# Side-chain fit in a minibinder against an archaeal chaperone family protein

The site on this target, a proteasome assembly chaperone family protein from a Candidatus Bathyarchaeota archaeon, posed a problem of covering nonpolar surface. Its strands and neighboring loops presented leucine, isoleucine and phenylalanine side chains beside a polar, serine-rich stretch, and a 71-residue minibinder had to meet both kinds of surface with three helices. All structures were modeled, so every effect on binding is a prediction rather than a measurement.

Target sequence: MSLKFSEKTVTIEEKTLHGSICELENAVLAFFWVGEKPKLGGLSVTLPDRSSSQLLGDRGEMLSRMIGERIASGFDKIALVSTNLPMGFEGKPVLGLLNELLNDGKE

Starting binder sequence: SKGTQVAQIDAFLEILAMILRMMVPDPDEAQRLIKKLEKIIQDLKDDIENSKPLLRKQRIVLKAAQLVIAN

Co-folded model of the target and the binder:
Amino acid sequence: MSLKFSEKTVTIEEKTLHGSICELENAVLAFFWVGEKPKLGGLSVTLPDRSSSQLLGDRGEMLSRMIGERIASGFDKIALVSTNLPMGFEGKPVLGLLNELLNDGKE
Amino acid sequence: SKGTQVAQIDAFLEILAMILRMMVPDPDEAQRLIKKLEKIIQDLKDDIENSKPLLRKQRIVLKAAQLVIAN
């Protein structure tokens, strides 16, 4: 089985932020990272009622929960979210990229 | 039932493991992360089997498993 990811990037001060989202029948996967190669950071799970738990790692936990709440409630599915961002990287561009991904994937 | 919940949680772990193997290029690192998830899942299963109160984080994981692994 081949998974289909919607992907977008944005360049900020010579760093390339990547966002990737994949809707499954029963879950949504989302990955955000900086750099050329995909990297897994923390991993969170969020329910459609916006309850959220961090399964792996603890860096970027707040941002990951914000992303997960939006995805899970919007799709009415659990959201599995990973973020791998440098220390101090601003969350606003990540949320902006999420908005772009959600607009493209809403069909 | 406790048996249904345990089965759902085990199946959810298998899905998480598959995702980690797909997304983490270094197989040793993927296995390290899978082992961390296995510990979390085993603690949850033990608490269910022993009728212990579940932590909020554990209840969220159980509900996630139930939602993904429809009966």
């Amino acid at each position: 089985m081949s998974l289909k990811f919607s992907e977008k990037t944005v360049t900020i001060e010579e760093k390339t932020l990547h966002g990737s989202i994949c809707e499954l029948e029963n879950a949504v996967l989302a990955f955000f990272w900086v750099g050329e190669k995909p990297k897994l950071g923390g991993l969170s799970v969020t329910l459609p009622d916006r309850s959220s738990s961090q399964l792996l790692g603890d860096r970027g936990e707040m941002l990951s929960r914000m992303i997960g709440e939006r995805i899970a409630s919007g799709f009415d599915k659990i959201a599995l979210v990973s973020t791998n961002l440098p220390m101090g990287f601003e969350g606003k561009p990540v949320l902006g990229l999420l908005n772009e991904l959600l607009n493209d994937g809403k069909e | 039932s406790k048996g249904t919940q345990v089965a759902q949680i085990d199946a959810f772990l298998e899905i998480l493991a598959m995702i980690l193997r797909m997304m983490v290029p270094d197989p040793d690192e993927a296995q390290r992360l899978i082992k961390k998830l296995e510990k979390i899942i085993q603690d949850l299963k033990d608490d269910i089997e022993n009728s212990k109160p579940l932590l909020r984080k554990q209840r969220i994981v159980l509900k996630a498993a139930q939602l993904v692994i429809a009966n």

Each candidate was made from, and compared with, the working design, meaning the highest-ranked sequence up to that point. All mutations were in the binder.

## M23F+R56K

In the starting binder, M23 in helix 1 lay against target F31, and R56 in helix 3 hydrogen-bonded to the backbone of target S52. The M23F+R56K candidate ranked about the same and was not kept. F23 added target F5 to the F31 contact, whereas K56 found no stable partner and binder I19 left target L29. Gains and losses may have offset each other.

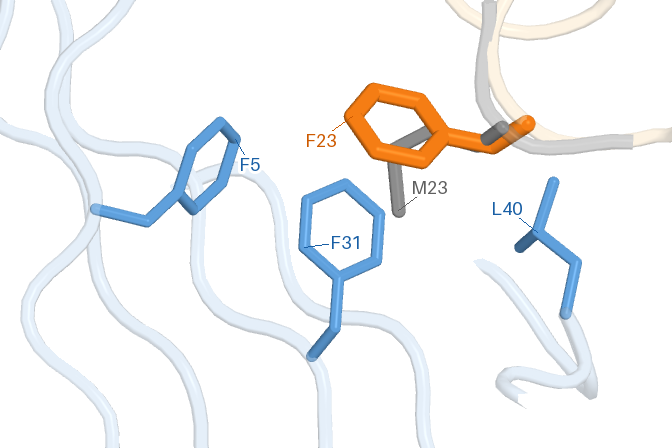
M23F is shown with the old side chain in gray, the new one in orange, and target F5, F31 and L40 in blue. Dashes in these pictures mark polar contacts in a single prediction; only those that persist from model to model count as bonds in the text.

## I40L

I40L changed the branching of a helix 2 residue that only grazed target L55. The ranking was essentially unchanged, and I40 stayed. L40 rested more fully on L55 and binder M23 reached target F5, but binder L67 lost target P48, suggesting that packing was redistributed without a net gain.

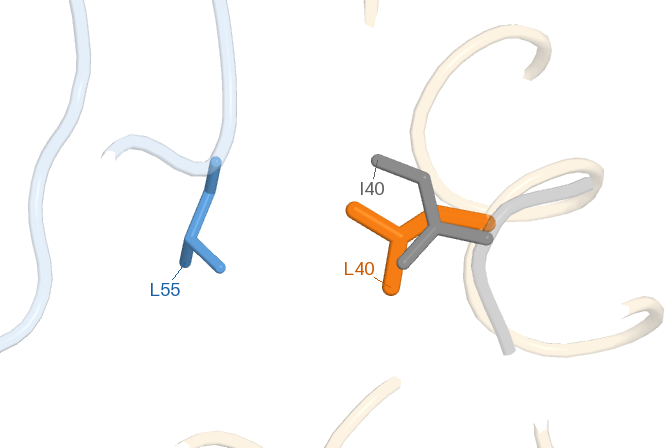
I40L is shown beside target L55.

## L20Y+L37M

Binder L20 in helix 1 and L37 in helix 2 both contacted target L56. The calculation strongly disfavored L20Y+L37M, so both leucines remained. Y20 spread across target L40, L43 and L56, and M37 touched L55 and L56. Binder I40 gained target L55, while binder K36 lost L56. The bulky tyrosine and its hydroxyl may have suited this nonpolar patch poorly, although its effect could not be separated from that of the methionine.

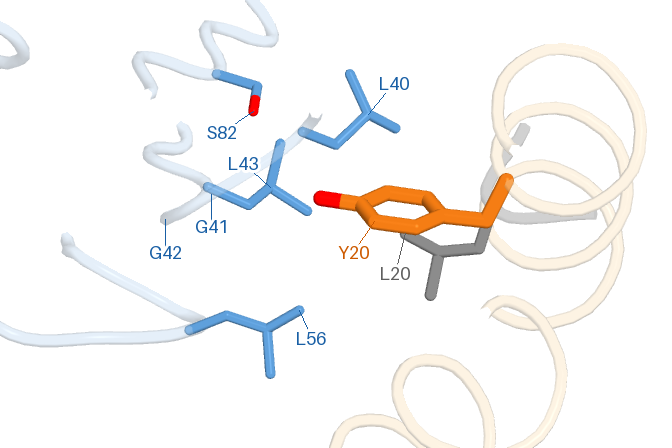
L20Y is shown among target residues including L40, L43 and L56.

## A64Y

A64Y placed a large aromatic side chain in helix 3, where an alanine methyl group had met target I78. This candidate ranked far lower and was set aside. No reliable bound arrangement emerged, so new contacts could not be assigned. A lack of room for the ring was one plausible cause.

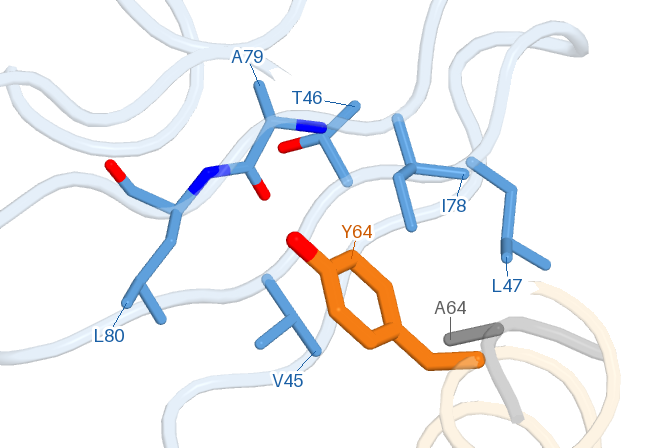
A64Y is shown with target V45, T46, L47, I78, A79 and L80.

## L20V

L20V shortened the helix 1 side chain that rested on target L56. It ranked higher and became the working design. V20 contacted target L40 instead, as did binder M23, and binder L16 and I40 both gained target L55. Binder I19 and M22 lost target L29 and L3, respectively. The smaller side chain may have let its neighbors settle closer to the target's leucines.

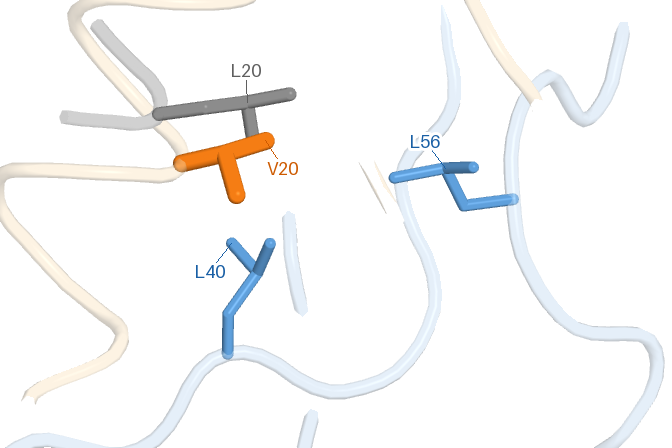
L20V is shown with target L40 and L56.

## L37F

With V20 in place, L37F introduced a ring where helix 2 touched target L56. The candidate was disfavored by the calculation, and L37 was retained. F37 reached target L43, L55 and L56, while binder I19 gained target L80 and binder K57 gained L55. However, binder F12, L16 and I40 lost target I78, L80 and L55, respectively. The ring probably made its own contacts at the expense of packing elsewhere.

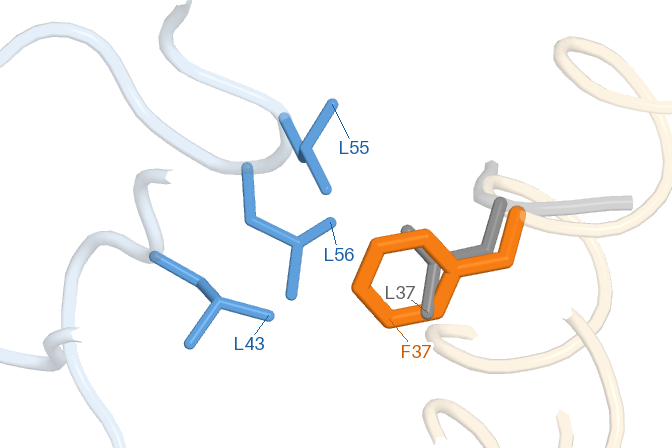
L37F is shown with target L43, L55 and L56.

## A64Y in the L20V background

A64Y was next made in the V20-containing design, where A64 still faced target I78. It ranked far below the working design and was dropped. This time the model placed Y64 against target V45, T46, L47, I78 and A79, with a hydrogen bond to the A79 backbone. Binder M22 regained target L3, but binder F12 lost I78. The results in both backgrounds suggested that helix 3 lay too close to the target to take a tyrosine without disturbing the fit.

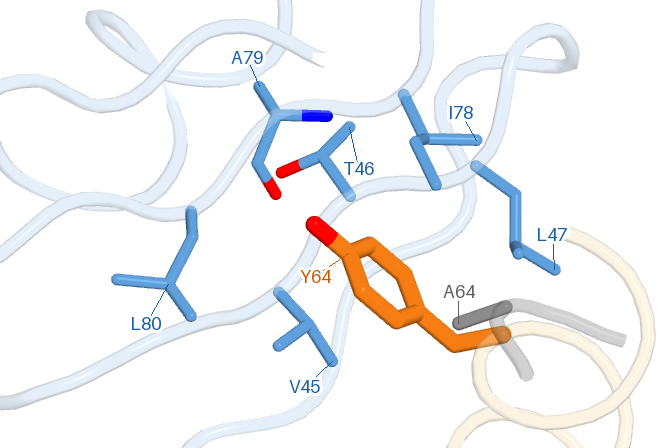
A64Y is shown in the V20 background with target V45, T46, L47, I78, A79 and L80.

## V68Y

Near the end of helix 3, V68 touched target I78 and hydrogen-bonded through its backbone to target N26. The calculation favored V68Y, which joined L20V in the working design. Y68 preserved both interactions and also lay against target N26 and A27. In helix 1, I15, M18 and I19 gained target L80, L3 and L29, respectively. The helix end apparently had room for a ring to cover the adjacent target loop.

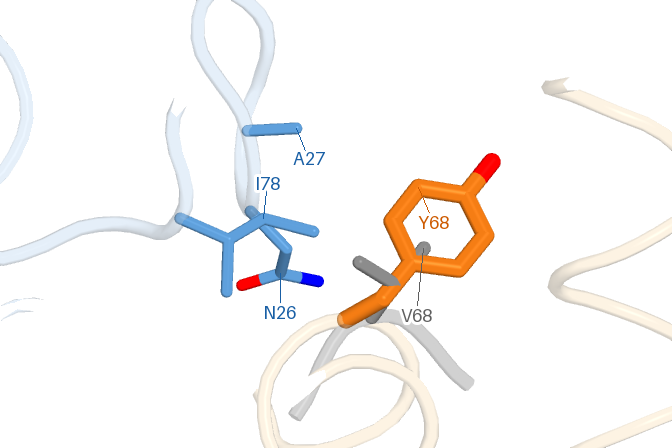
V68Y is shown with target N26, A27 and I78.

## F12W

F12W enlarged a helix 1 aromatic residue that by then bridged target I78 and L80. The ranking fell sharply, and F12 was kept. W12 contacted target V45 and L55 instead, while binder I15 and I19 lost target L80 and binder M18 lost L3. The indole seemed too large for the space the phenyl ring had occupied, loosening the packing along helix 1.

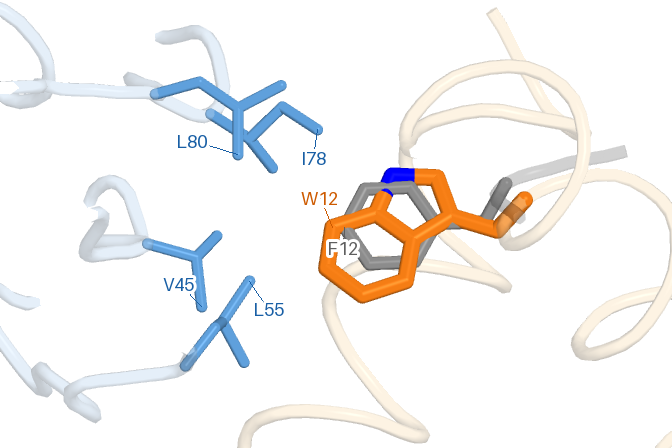
F12W is shown with target V45, L55, I78 and L80.

## I15M+I60K

Binder I15 in helix 1 contacted target L80, and I60 in helix 3 lay across target L47, S51, S52 and S53. I15M+I60K ranked far lower and was not carried forward. The modeled complex was too uncertain for its contacts to be interpreted. Burying a lysine charge in place of I60 was a plausible penalty, but neither mutation was examined alone.

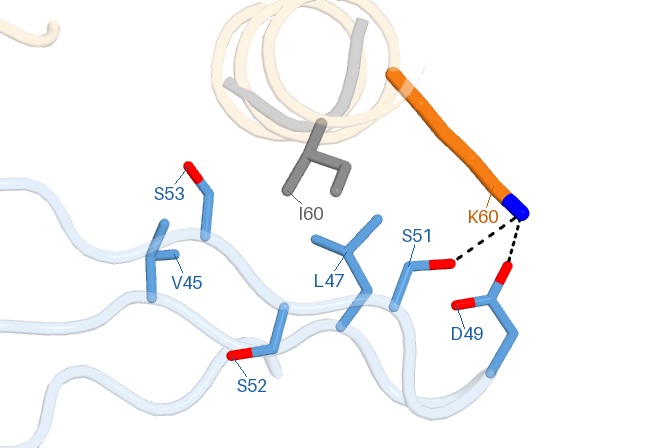
I60K is shown with target V45, L47, D49, S51, S52 and S53.

## I15L+I69T

I15L+I69T altered the same helix 1 contact with target L80, together with a residue near the end of helix 3 that had no persistent partner. The pair ranked higher, and both mutations entered the working design. L15 remained on L80, T69 brushed target N26, and binder Y68 lost target I78. These contacts did not explain the gain. Leucine's greater helix propensity or threonine's polarity at the rim may have helped, but neither could be credited separately.

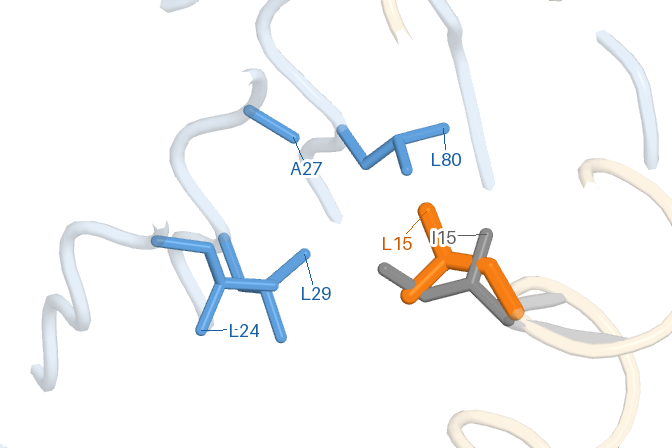
I15L is shown with target L24, A27, L29 and L80.

## I40L in the I15L+L20V+V68Y+I69T background

I40L was revisited in the updated design, where I40 made only marginal contact with target L55. The calculation showed no clear preference, so the isoleucine stayed. L40 touched L55 just as lightly, consistent with a peripheral position that accepted either isomer.

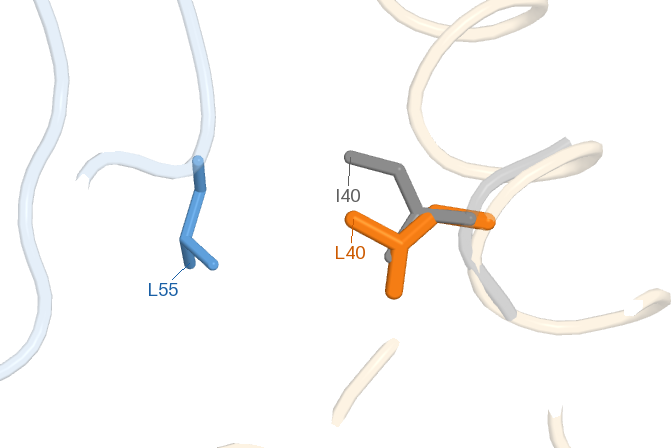
I40L is shown in the updated background with target L55.

## V24T

V24, in the loop after helix 1, sat against target L40. V24T, which exchanged a methyl group for a hydroxyl, ranked about level with the working design and was not adopted. T24 only skimmed L40, but binder M23 gained contact with target W33 and a backbone-to-backbone hydrogen bond with L40. These additions may have compensated for the lighter packing.

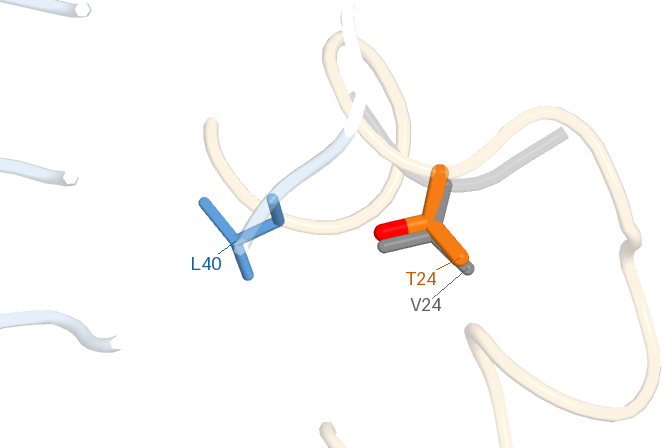
V24T is shown beside target L40.

## K57M

K57M removed the charge from a helix 3 residue that hydrogen-bonded to the backbone of target Q54. The ranking hardly moved, and the working design kept K57. M57 leaned on target S53 instead, apparently trading a polar interaction for packing of similar value.

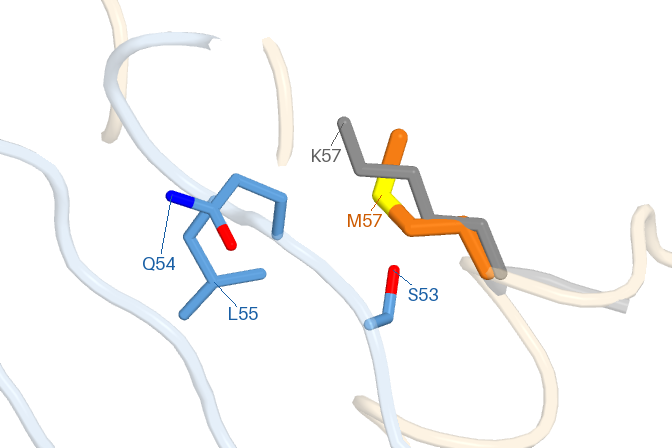
K57M is shown with target S53, Q54 and L55.

## M23F

M23F was made alone at a stage when M23 touched target F31, P38 and L40. It was neither favored nor disfavored, and the methionine remained. F23 held those contacts and added target F5, while binder M22 lost target F31. As with the earlier paired mutation, the ring's wider reach seemed to be balanced by a loss nearby.

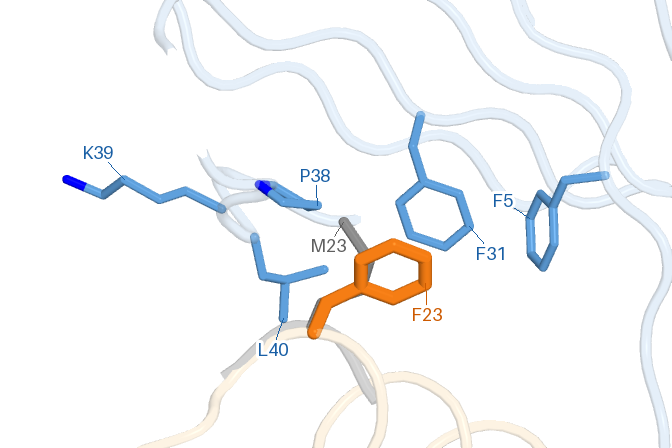
M23F is shown with target F5, F31, P38, K39 and L40.

## G3A+K57M

G3A+K57M combined a change in helix 1, where G3 had no lasting target contact, with replacement of the lysine bonded to the target Q54 backbone. The candidate ranked on a par with the working design, which was left unchanged. A3 did not engage the target, and M57 again met target S53. Any helix stabilization from alanine was apparently too small to register.

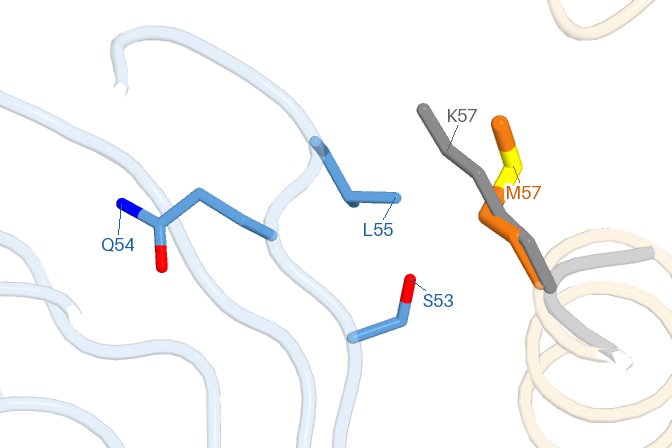
K57M, from the paired candidate, is shown with target S53, Q54 and L55.

## I15L+L20V+V68Y+I69T and the preferences of the site

The best design overall carried I15L+L20V+V68Y+I69T. It ranked far higher than the start, and its interface was predicted with confidence.

Final binder sequence: SKGTQVAQIDAFLELLAMIVRMMVPDPDEAQRLIKKLEKIIQDLKDDIENSKPLLRKQRIVLKAAQLYTAN

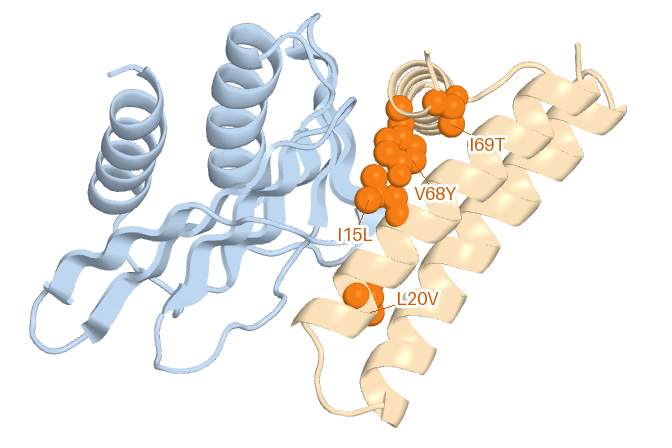
The final complex is shown with the target in pale blue, the binder in pale orange, and side chains that differ from the start as orange spheres.

The predictions favored a largely nonpolar binder face with closely matched side-chain sizes. On helix 1, F12, L15, L16 and I19 gathered around target L80, while M18, M22 and M23 covered target L3, F5, F31, P38 and L40. On helix 2, L33, K36 and L37 met target L56. Helix 3 laid I60, K63, A64 and L67 over target L47, P48, I78 and the serine stretch. Binder R56, K57, Y68 and A70 supplied hydrogen bonds.

The preferred side chains were a small aliphatic one at binder position 20, phenylalanine at 12, leucine at 37, alanine at 64 and tyrosine at 68. Leucine at 15 and threonine at 69 were favored as a pair, and position 60 was probably best kept nonpolar. Positions 23, 24, 40 and 57 tolerated the alternatives examined without benefit. The predictions argued against tryptophan at 12, phenylalanine at 37, tyrosine at 64 and, on paired evidence only, tyrosine at 20 and lysine at 60. Within this interface, a larger side chain often touched more of the target yet ranked lower, most likely because it displaced its neighbors.